Improving a minibinder against a cyanobacterial PatA-like protein

The target is a PatA-like N-terminal domain-containing protein from Cyanobacteriota.

Target sequence: MSTKGSLTDISLPEIFELIEKGNKTGLLKLCAFSEIRTTPLVFYIWVYQGSIVAAANRLDQACLVSLIAKHQGVRNRIVVELAQSCPLDQPLGLCLKNRFVLEKKHLKRLFQMQVLQKVCALFELKDGQFEFEQNIALPTREMTGLSVPLAVMNQYCLLKAPSDGSSPLTKNYNLCCERGRDSTPRLLLGTN

Starting binder: MFRFFESQLKAWSSRSRAERLAFYRAVLALDEALAGPDESPEEKARRRRMLRRAYREYVGDDEL

Predicted starting complex, target first:
């Protein structure tokens, strides 16, 4: 079942509150227009039983792989090859942690970059369209294995200080890491 | 998370005490949500003491 609406009628925090109270599982799609006039911004937020588990700006299940590669300073191909040994029904981050490629601290940092930073920026949206589709299969390849109740997201994102005062709606950028920092592949363990 | 928390506390220096306390409570709720099932009570307590100390150091002494 799909529910559609406008952010002018119901705010993102209110949408989160309804999803959590209903203990719902699904995909929240947001389409918003930049006030600078450009192509619309599209965001995908996956929720499991009232908790956010992943976010991305694409549906190709490659956003977390790119983020891992960027954070570790390696090429995407290296992370793709490591992920090939992971069961498709297991969150990618958890699998890589169990194989000692990532540590718990890396999963928390990845979740912060993937979900907390991106979703909190969406709380600044004043208009746009949303669609919530229930009972969508979970995107295990976009999942660190961490989750946060939507009420906690509301508490955090409504109170978080802006980093520099710029509206994220004036930027056209990918929620996922776009590319590695250099072309030299390397396996990276343990960053502080 | 701890280093991100510290950076946010520094950005809050011009906010009211009530707003800083509410943010600290939101960070504690976030820390609870992100705790792994295999984390010992001692590890959790140590991390919570670090968060409380960081709050006191950056925003001044208060009653929590």

All structures and outcomes described here are a structural model's predictions, and none was verified by experiment.

Round 1 changed the binder's Ala26 to Gly, Ala33 to Leu and Gly36 to Asn. Predicted binding went down, so the starting design remained the template, the design on which further changes were made. Ala26 and Ala33, in the second helix, had rested against the target's Gln155 and Val148, while Gly36, in a loop, grazed its Lys104. The variant found no reliable placement. Glycine may have loosened the helix, but the three effects could not be separated.

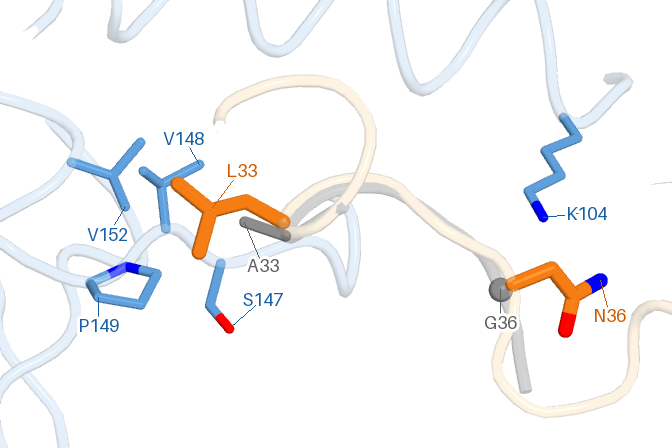
Ala33 to Leu and Gly36 to Asn, overlaid on the template's pose near the target's Lys104 and Val148, with old side chains gray, new ones orange and target residues blue. Each close-up shows one of several predicted models, with close polar atoms joined by dashes; the discussion ignores those that don't recur across predictions.

Round 2 changed Gln8 to Asn in the binder's first helix. With this in place, modelled binding was stronger, and the variant became the template. Gln8 had lain against the target's Lys160 and hydrogen-bonded to its Ala161 backbone. Asn8 kept the Lys160 contact but bonded to the target's Tyr156 instead. The binder shifted, with Phe4 leaving the target's Lys160 and Trp12 leaving its Ala161. The shorter amide may have allowed a better fit.

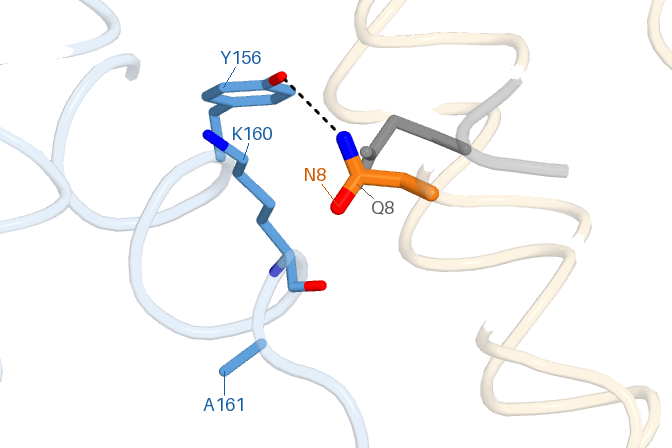
Gln8 to Asn, with the target's Tyr156, Lys160 and Ala161.

In round 3, the binder bearing Asp38 to Pro was predicted to engage the target less tightly, and the template stayed. This loop aspartate had only brushed the target's Lys104, and the variant had no dependable pose. Proline removed a negative charge near that lysine and restricted the backbone, either of which could have mattered.

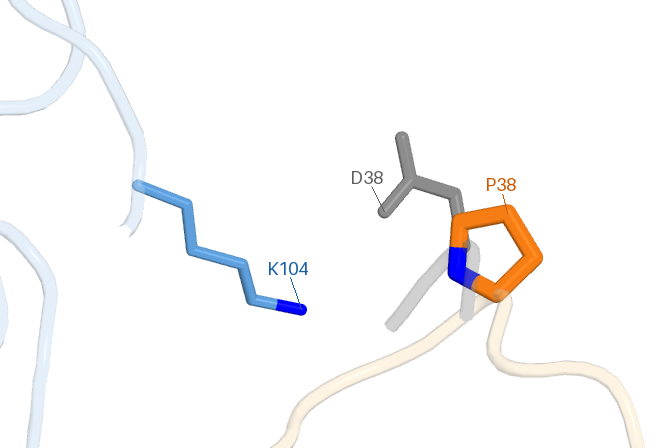
Asp38 to Pro, with the target's Lys104.

Round 4 combined Arg3 to Lys, Leu30 to Arg and Gly36 to Asn. The prediction placed it far below the template, and it was dropped. The binder's Arg3 and Gly36 had made only glancing contacts, but Leu30 had nestled among the target's Leu116, Val148, Val152 and Tyr156. No convincing complex emerged. Burying a charge in that hydrophobic patch was the likeliest cause.

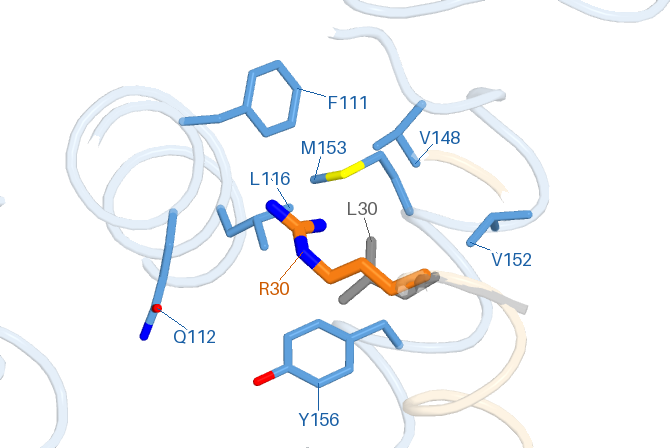
Leu30 to Arg, overlaid on the template's pose near the target's Leu116, Val148, Val152 and Tyr156.

The round 5 variant, with Phe4 to Ile, Phe23 to Trp and Leu30 to Arg, was likely to bind far less avidly and was set aside. The binder's Phe4 had pressed against the target's Gln112 and Leu116, and Phe23 against its Tyr156, Leu159 and Lys160. Again no pose was trustworthy. Arg30 was a repeat suspect, although the smaller isoleucine or bulkier tryptophan could also have spoiled the fit.

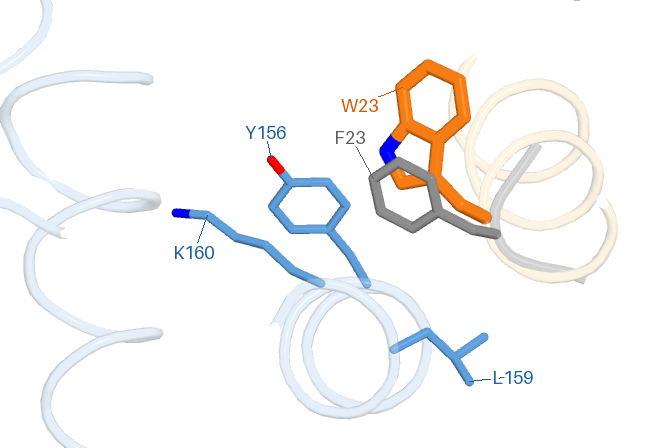
Phe23 to Trp, overlaid on the template's pose near the target's Tyr156, Leu159 and Lys160.

Round 6 brought Phe4 to Tyr, Ala33 to Tyr and Arg48 to Glu. Together they were predicted to help binding, and they entered the template. Position 4 moved from the target's Gln112 and Leu116 to its Tyr156. Tyr33 covered the target's Pro149 and Val152, a nonpolar surface suited to a broad ring, where alanine had met Val148. Position 48 made no lasting contact either way.

In the shifted pose, the binder's Asp31 and Glu43 formed salt bridges with the target's Lys108 and Lys104. Binder Leu34 traded the target's Val148 for Lys108, and binder Arg47 no longer sat near that lysine's like charge. Better packing and charge pairing plausibly both contributed, but no single change could be credited.

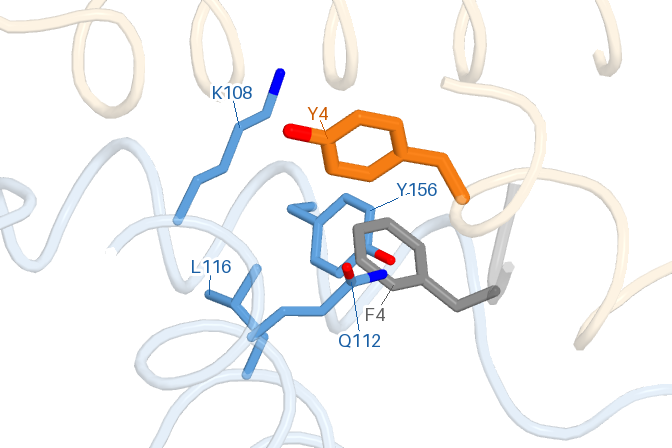
Phe4 to Tyr, with the old binder overlaid on the new pose near the target's Gln112, Leu116 and Tyr156.

Round 7 tried Asn8 to Thr, Arg15 to Lys and Leu34 to Phe. Predicted binding fell sharply, and none was kept. The binder's Asn8 had touched the target's Lys160, Arg15 had hydrogen-bonded to its Leu159 and Lys160 backbone, and Leu34 had lain against its Lys108 and Phe111. The variant could not be placed with confidence. Lysine may not have reproduced arginine's bonds, or phenylalanine may have crowded the leucine's site.

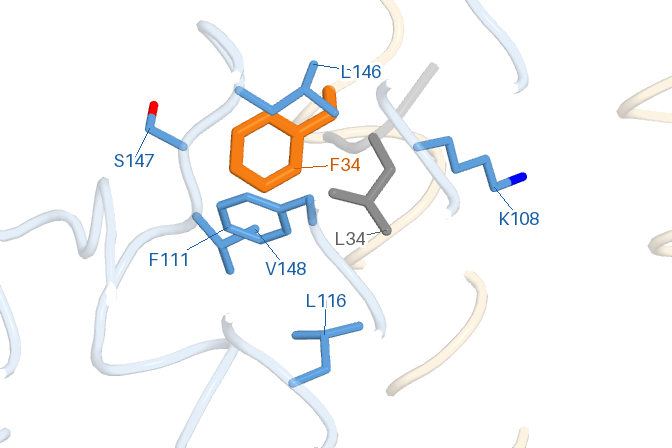
Leu34 to Phe, overlaid on the template's pose near the target's Lys108 and Phe111.

Round 8 changed Arg25 to Glu in the second helix. With glutamate in place, computed binding was stronger, making this the template. Arg25 had held no consistent contact, and Glu25 only skimmed the target's Gln155, Pro185, Arg186 and Leu187. The pose adjusted, bringing binder Ser7 against the target's Ala161. A negative charge may have suited the neighborhood of Arg186, though no salt bridge appeared.

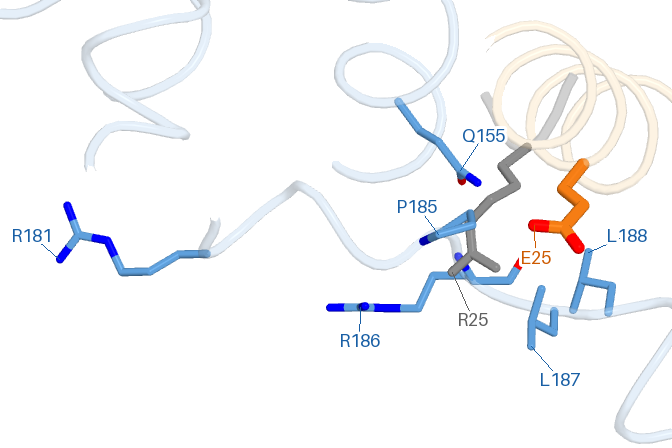
Arg25 to Glu, with the target's Gln155, Pro185, Arg186 and Leu187.

In round 9, the binder bearing Arg3 to Ala was modelled to engage far less tightly, and the change was not adopted. Arg3, in the first helix, had leaned on the target's Arg109 despite their like charges, whereas alanine made no stable contact. As the binder moved, Ser7 left the target's Ala161 and Asn8 lost a hydrogen bond it had by then formed to the target's Leu159 backbone. Those losses may have outweighed any relief from repulsion.

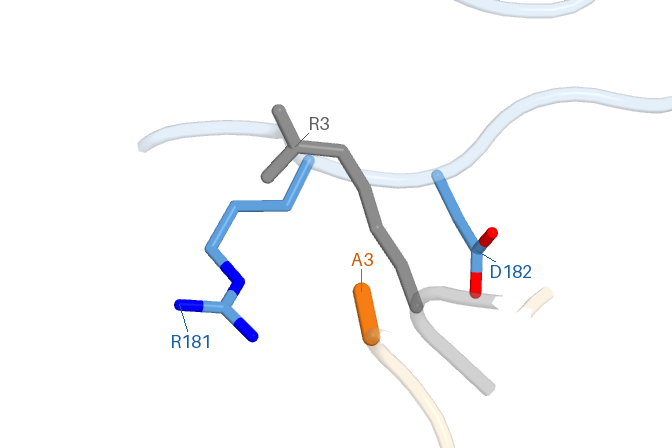
Arg3 to Ala, with the old binder overlaid on the new pose near the target's Arg181 and Asp182.

Round 10 combined Arg3 to Ala, Ala29 to Ile and Leu51 to Arg. The prediction put it far below the template, which was retained. Ile29 settled against the target's Val152, which alanine had hardly reached, and position 51 stayed clear of the target. However, position 3 again left the target's Arg109, and the same binder Ser7 and Asn8 contacts disappeared. The added packing apparently could not compensate.

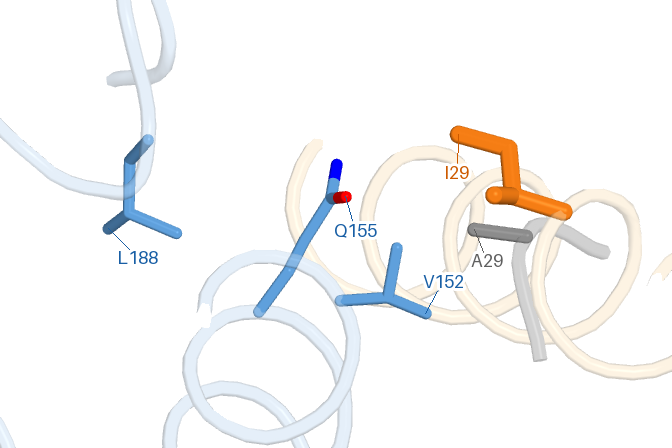
Ala29 to Ile, with the target's Val152, Gln155 and Leu188.

The round 11 variant, with Asn8 to Leu, Tyr24 to Asn and Tyr33 to Thr, was expected to bind far less avidly and was discarded. It had no credible pose. Leucine's side chain could not replace Asn8's hydrogen bonds to the target's Leu159 and Ala161 backbone, and threonine offered less surface for its Pro149 and Val152. Binder Tyr24 had made no regular contact but might have supported the fold.

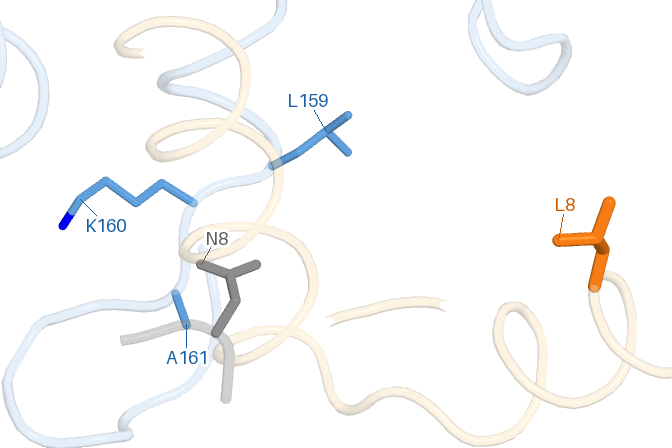
Asn8 to Leu, overlaid on the template's pose near the target's Leu159, Lys160 and Ala161.

Round 12 brought Arg3 to Ala, Ala29 to Ile and Glu63 to Ala. The set was predicted to help binding and became the template. Ala3 only grazed the target's Arg109 and Gln112, removing the like-charge pairing, and Ile29 again met its Val152. This time the shift gave binder Ser7 a hydrogen bond to the target's Ala161 backbone. The variant differed from round 10 only at positions 51 and 63, neither a steady contact, so contacts did not explain why those differences reversed the outcome.

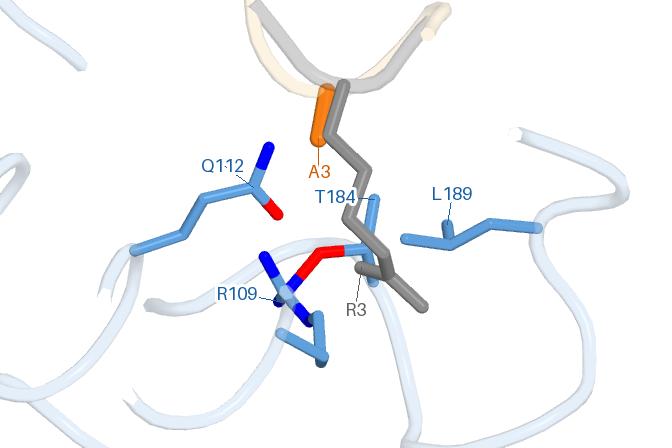
Arg3 to Ala, with the old binder overlaid on the new pose near the target's Arg109 and Gln112.

Round 13 tried Ala3 to Leu, Arg47 to Thr and Met50 to Asn. Predicted binding dropped steeply, and the template stood. Ala3 had been at the fringe of the target's Arg109 and Gln112, and the other two, in the binder's third helix, had no persistent contacts. No reliable pose was found. Threonine and asparagine favor helices less than the residues they replaced, which may have mattered.

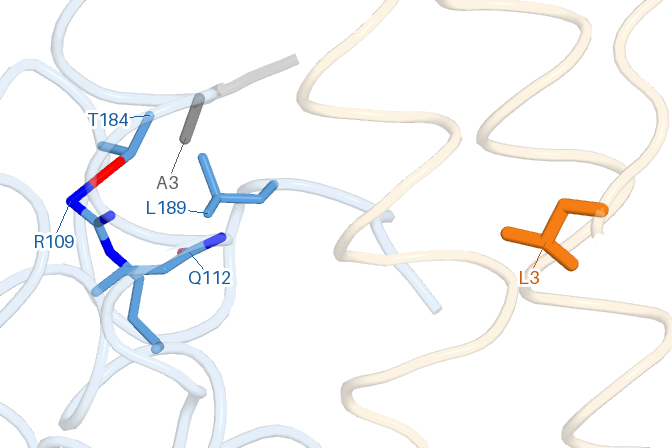
Ala3 to Leu, overlaid on the template's pose near the target's Arg109 and Gln112.

Round 14 changed Glu43 to Gln in the third helix. With glutamine in place, modelled binding was weaker, so glutamate stayed. The neutral amide lost the salt bridge to the target's Lys104. The binder also shifted, losing Ser7's contacts with the target's Ala161 and Asn8's bond to its Leu159. Since the two side chains are similar in size, the charge was probably what counted.

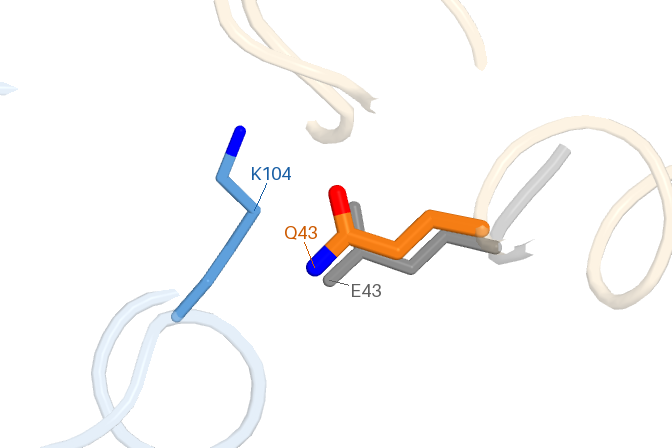
Glu43 to Gln, with the target's Lys104.

In round 15, the binder bearing Arg47 to Glu was predicted to engage far less tightly and was not carried forward. Arg47 had no steady partner on the target, yet the variant lacked a dependable pose. Contacts did not explain this, though the arginine may have stabilized the binder itself.

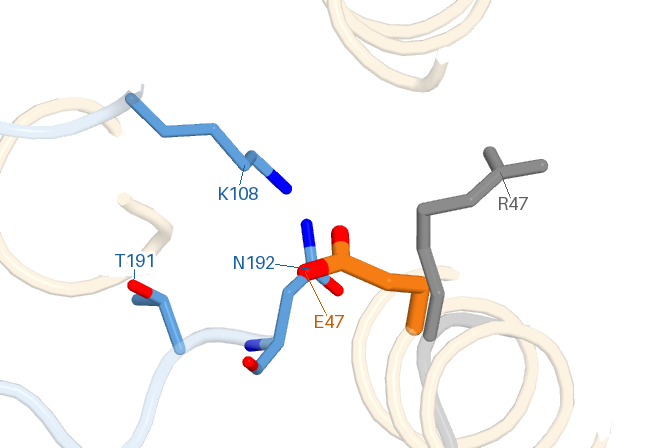
Arg47 to Glu, overlaid on the template's pose near the target's Lys108, Thr191 and Asn192.

Round 16 changed Met50 to Ser. The prediction placed it below the template, which was kept. Neither side chain held on to the target, but the pose moved and the same Ser7 and Asn8 contacts were lost as in round 14. Methionine may have helped hold the binder's helices in position.

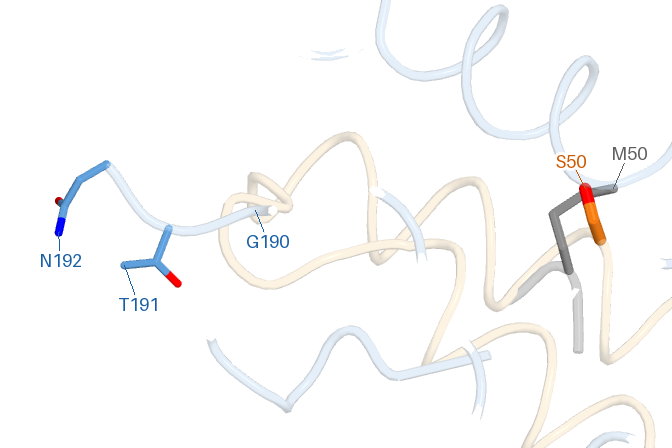
Met50 to Ser, with the target's Gly190, Thr191 and Asn192.

The best design came from round 12 and was predicted to bind far better than the start, with a confidently modelled interface. It carried Arg3 to Ala, Phe4 to Tyr, Gln8 to Asn, Arg25 to Glu, Ala29 to Ile, Ala33 to Tyr, Arg48 to Glu and Glu63 to Ala.

Final binder: MFAYFESNLKAWSSRSRAERLAFYEAVLILDEYLAGPDESPEEKARRERMLRRAYREYVGDDAL

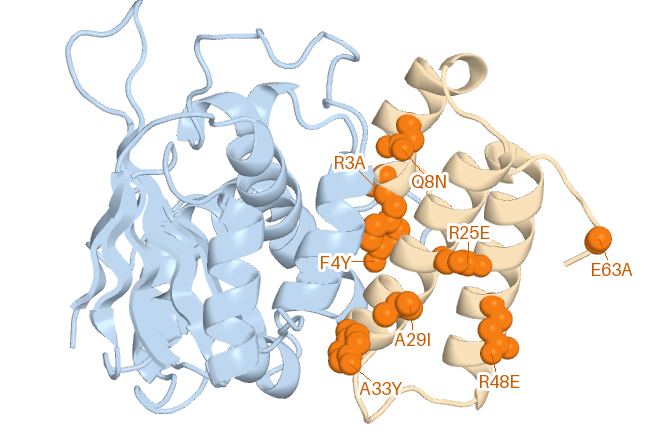
The final complex, with the target pale blue, the binder pale orange and side chains that differ from the start as orange spheres.

The predictions favored a hydrophobic center: binder Phe23, Val27, Ile29, Leu30 and Leu34, with tyrosines at 4 and 33, covering the target's surface around Phe111, Leu116, Val148, Pro149, Val152 and Tyr156. On one side, they favored hydrogen-bonding side chains, the binder's Ser7, Asn8 and Arg15, against the target's backbone from Leu159 to Ala161. On the other, they favored acidic residues, with binder Asp31 pairing with the target's Lys108, and Asp38 and Glu43 with its Lys104. Glutamate also beat arginine at binder position 25.

The predictions argued against removing the acid at binder position 38 or 43 and, from combined changes only, against arginine at 30 or threonine or leucine at 8. Alanine at 3 was tolerated in only one combination. Arg47 and Met50 were best left alone despite lacking steady target contacts, so neither extra negative charge nor a change outside the interface was automatically safe.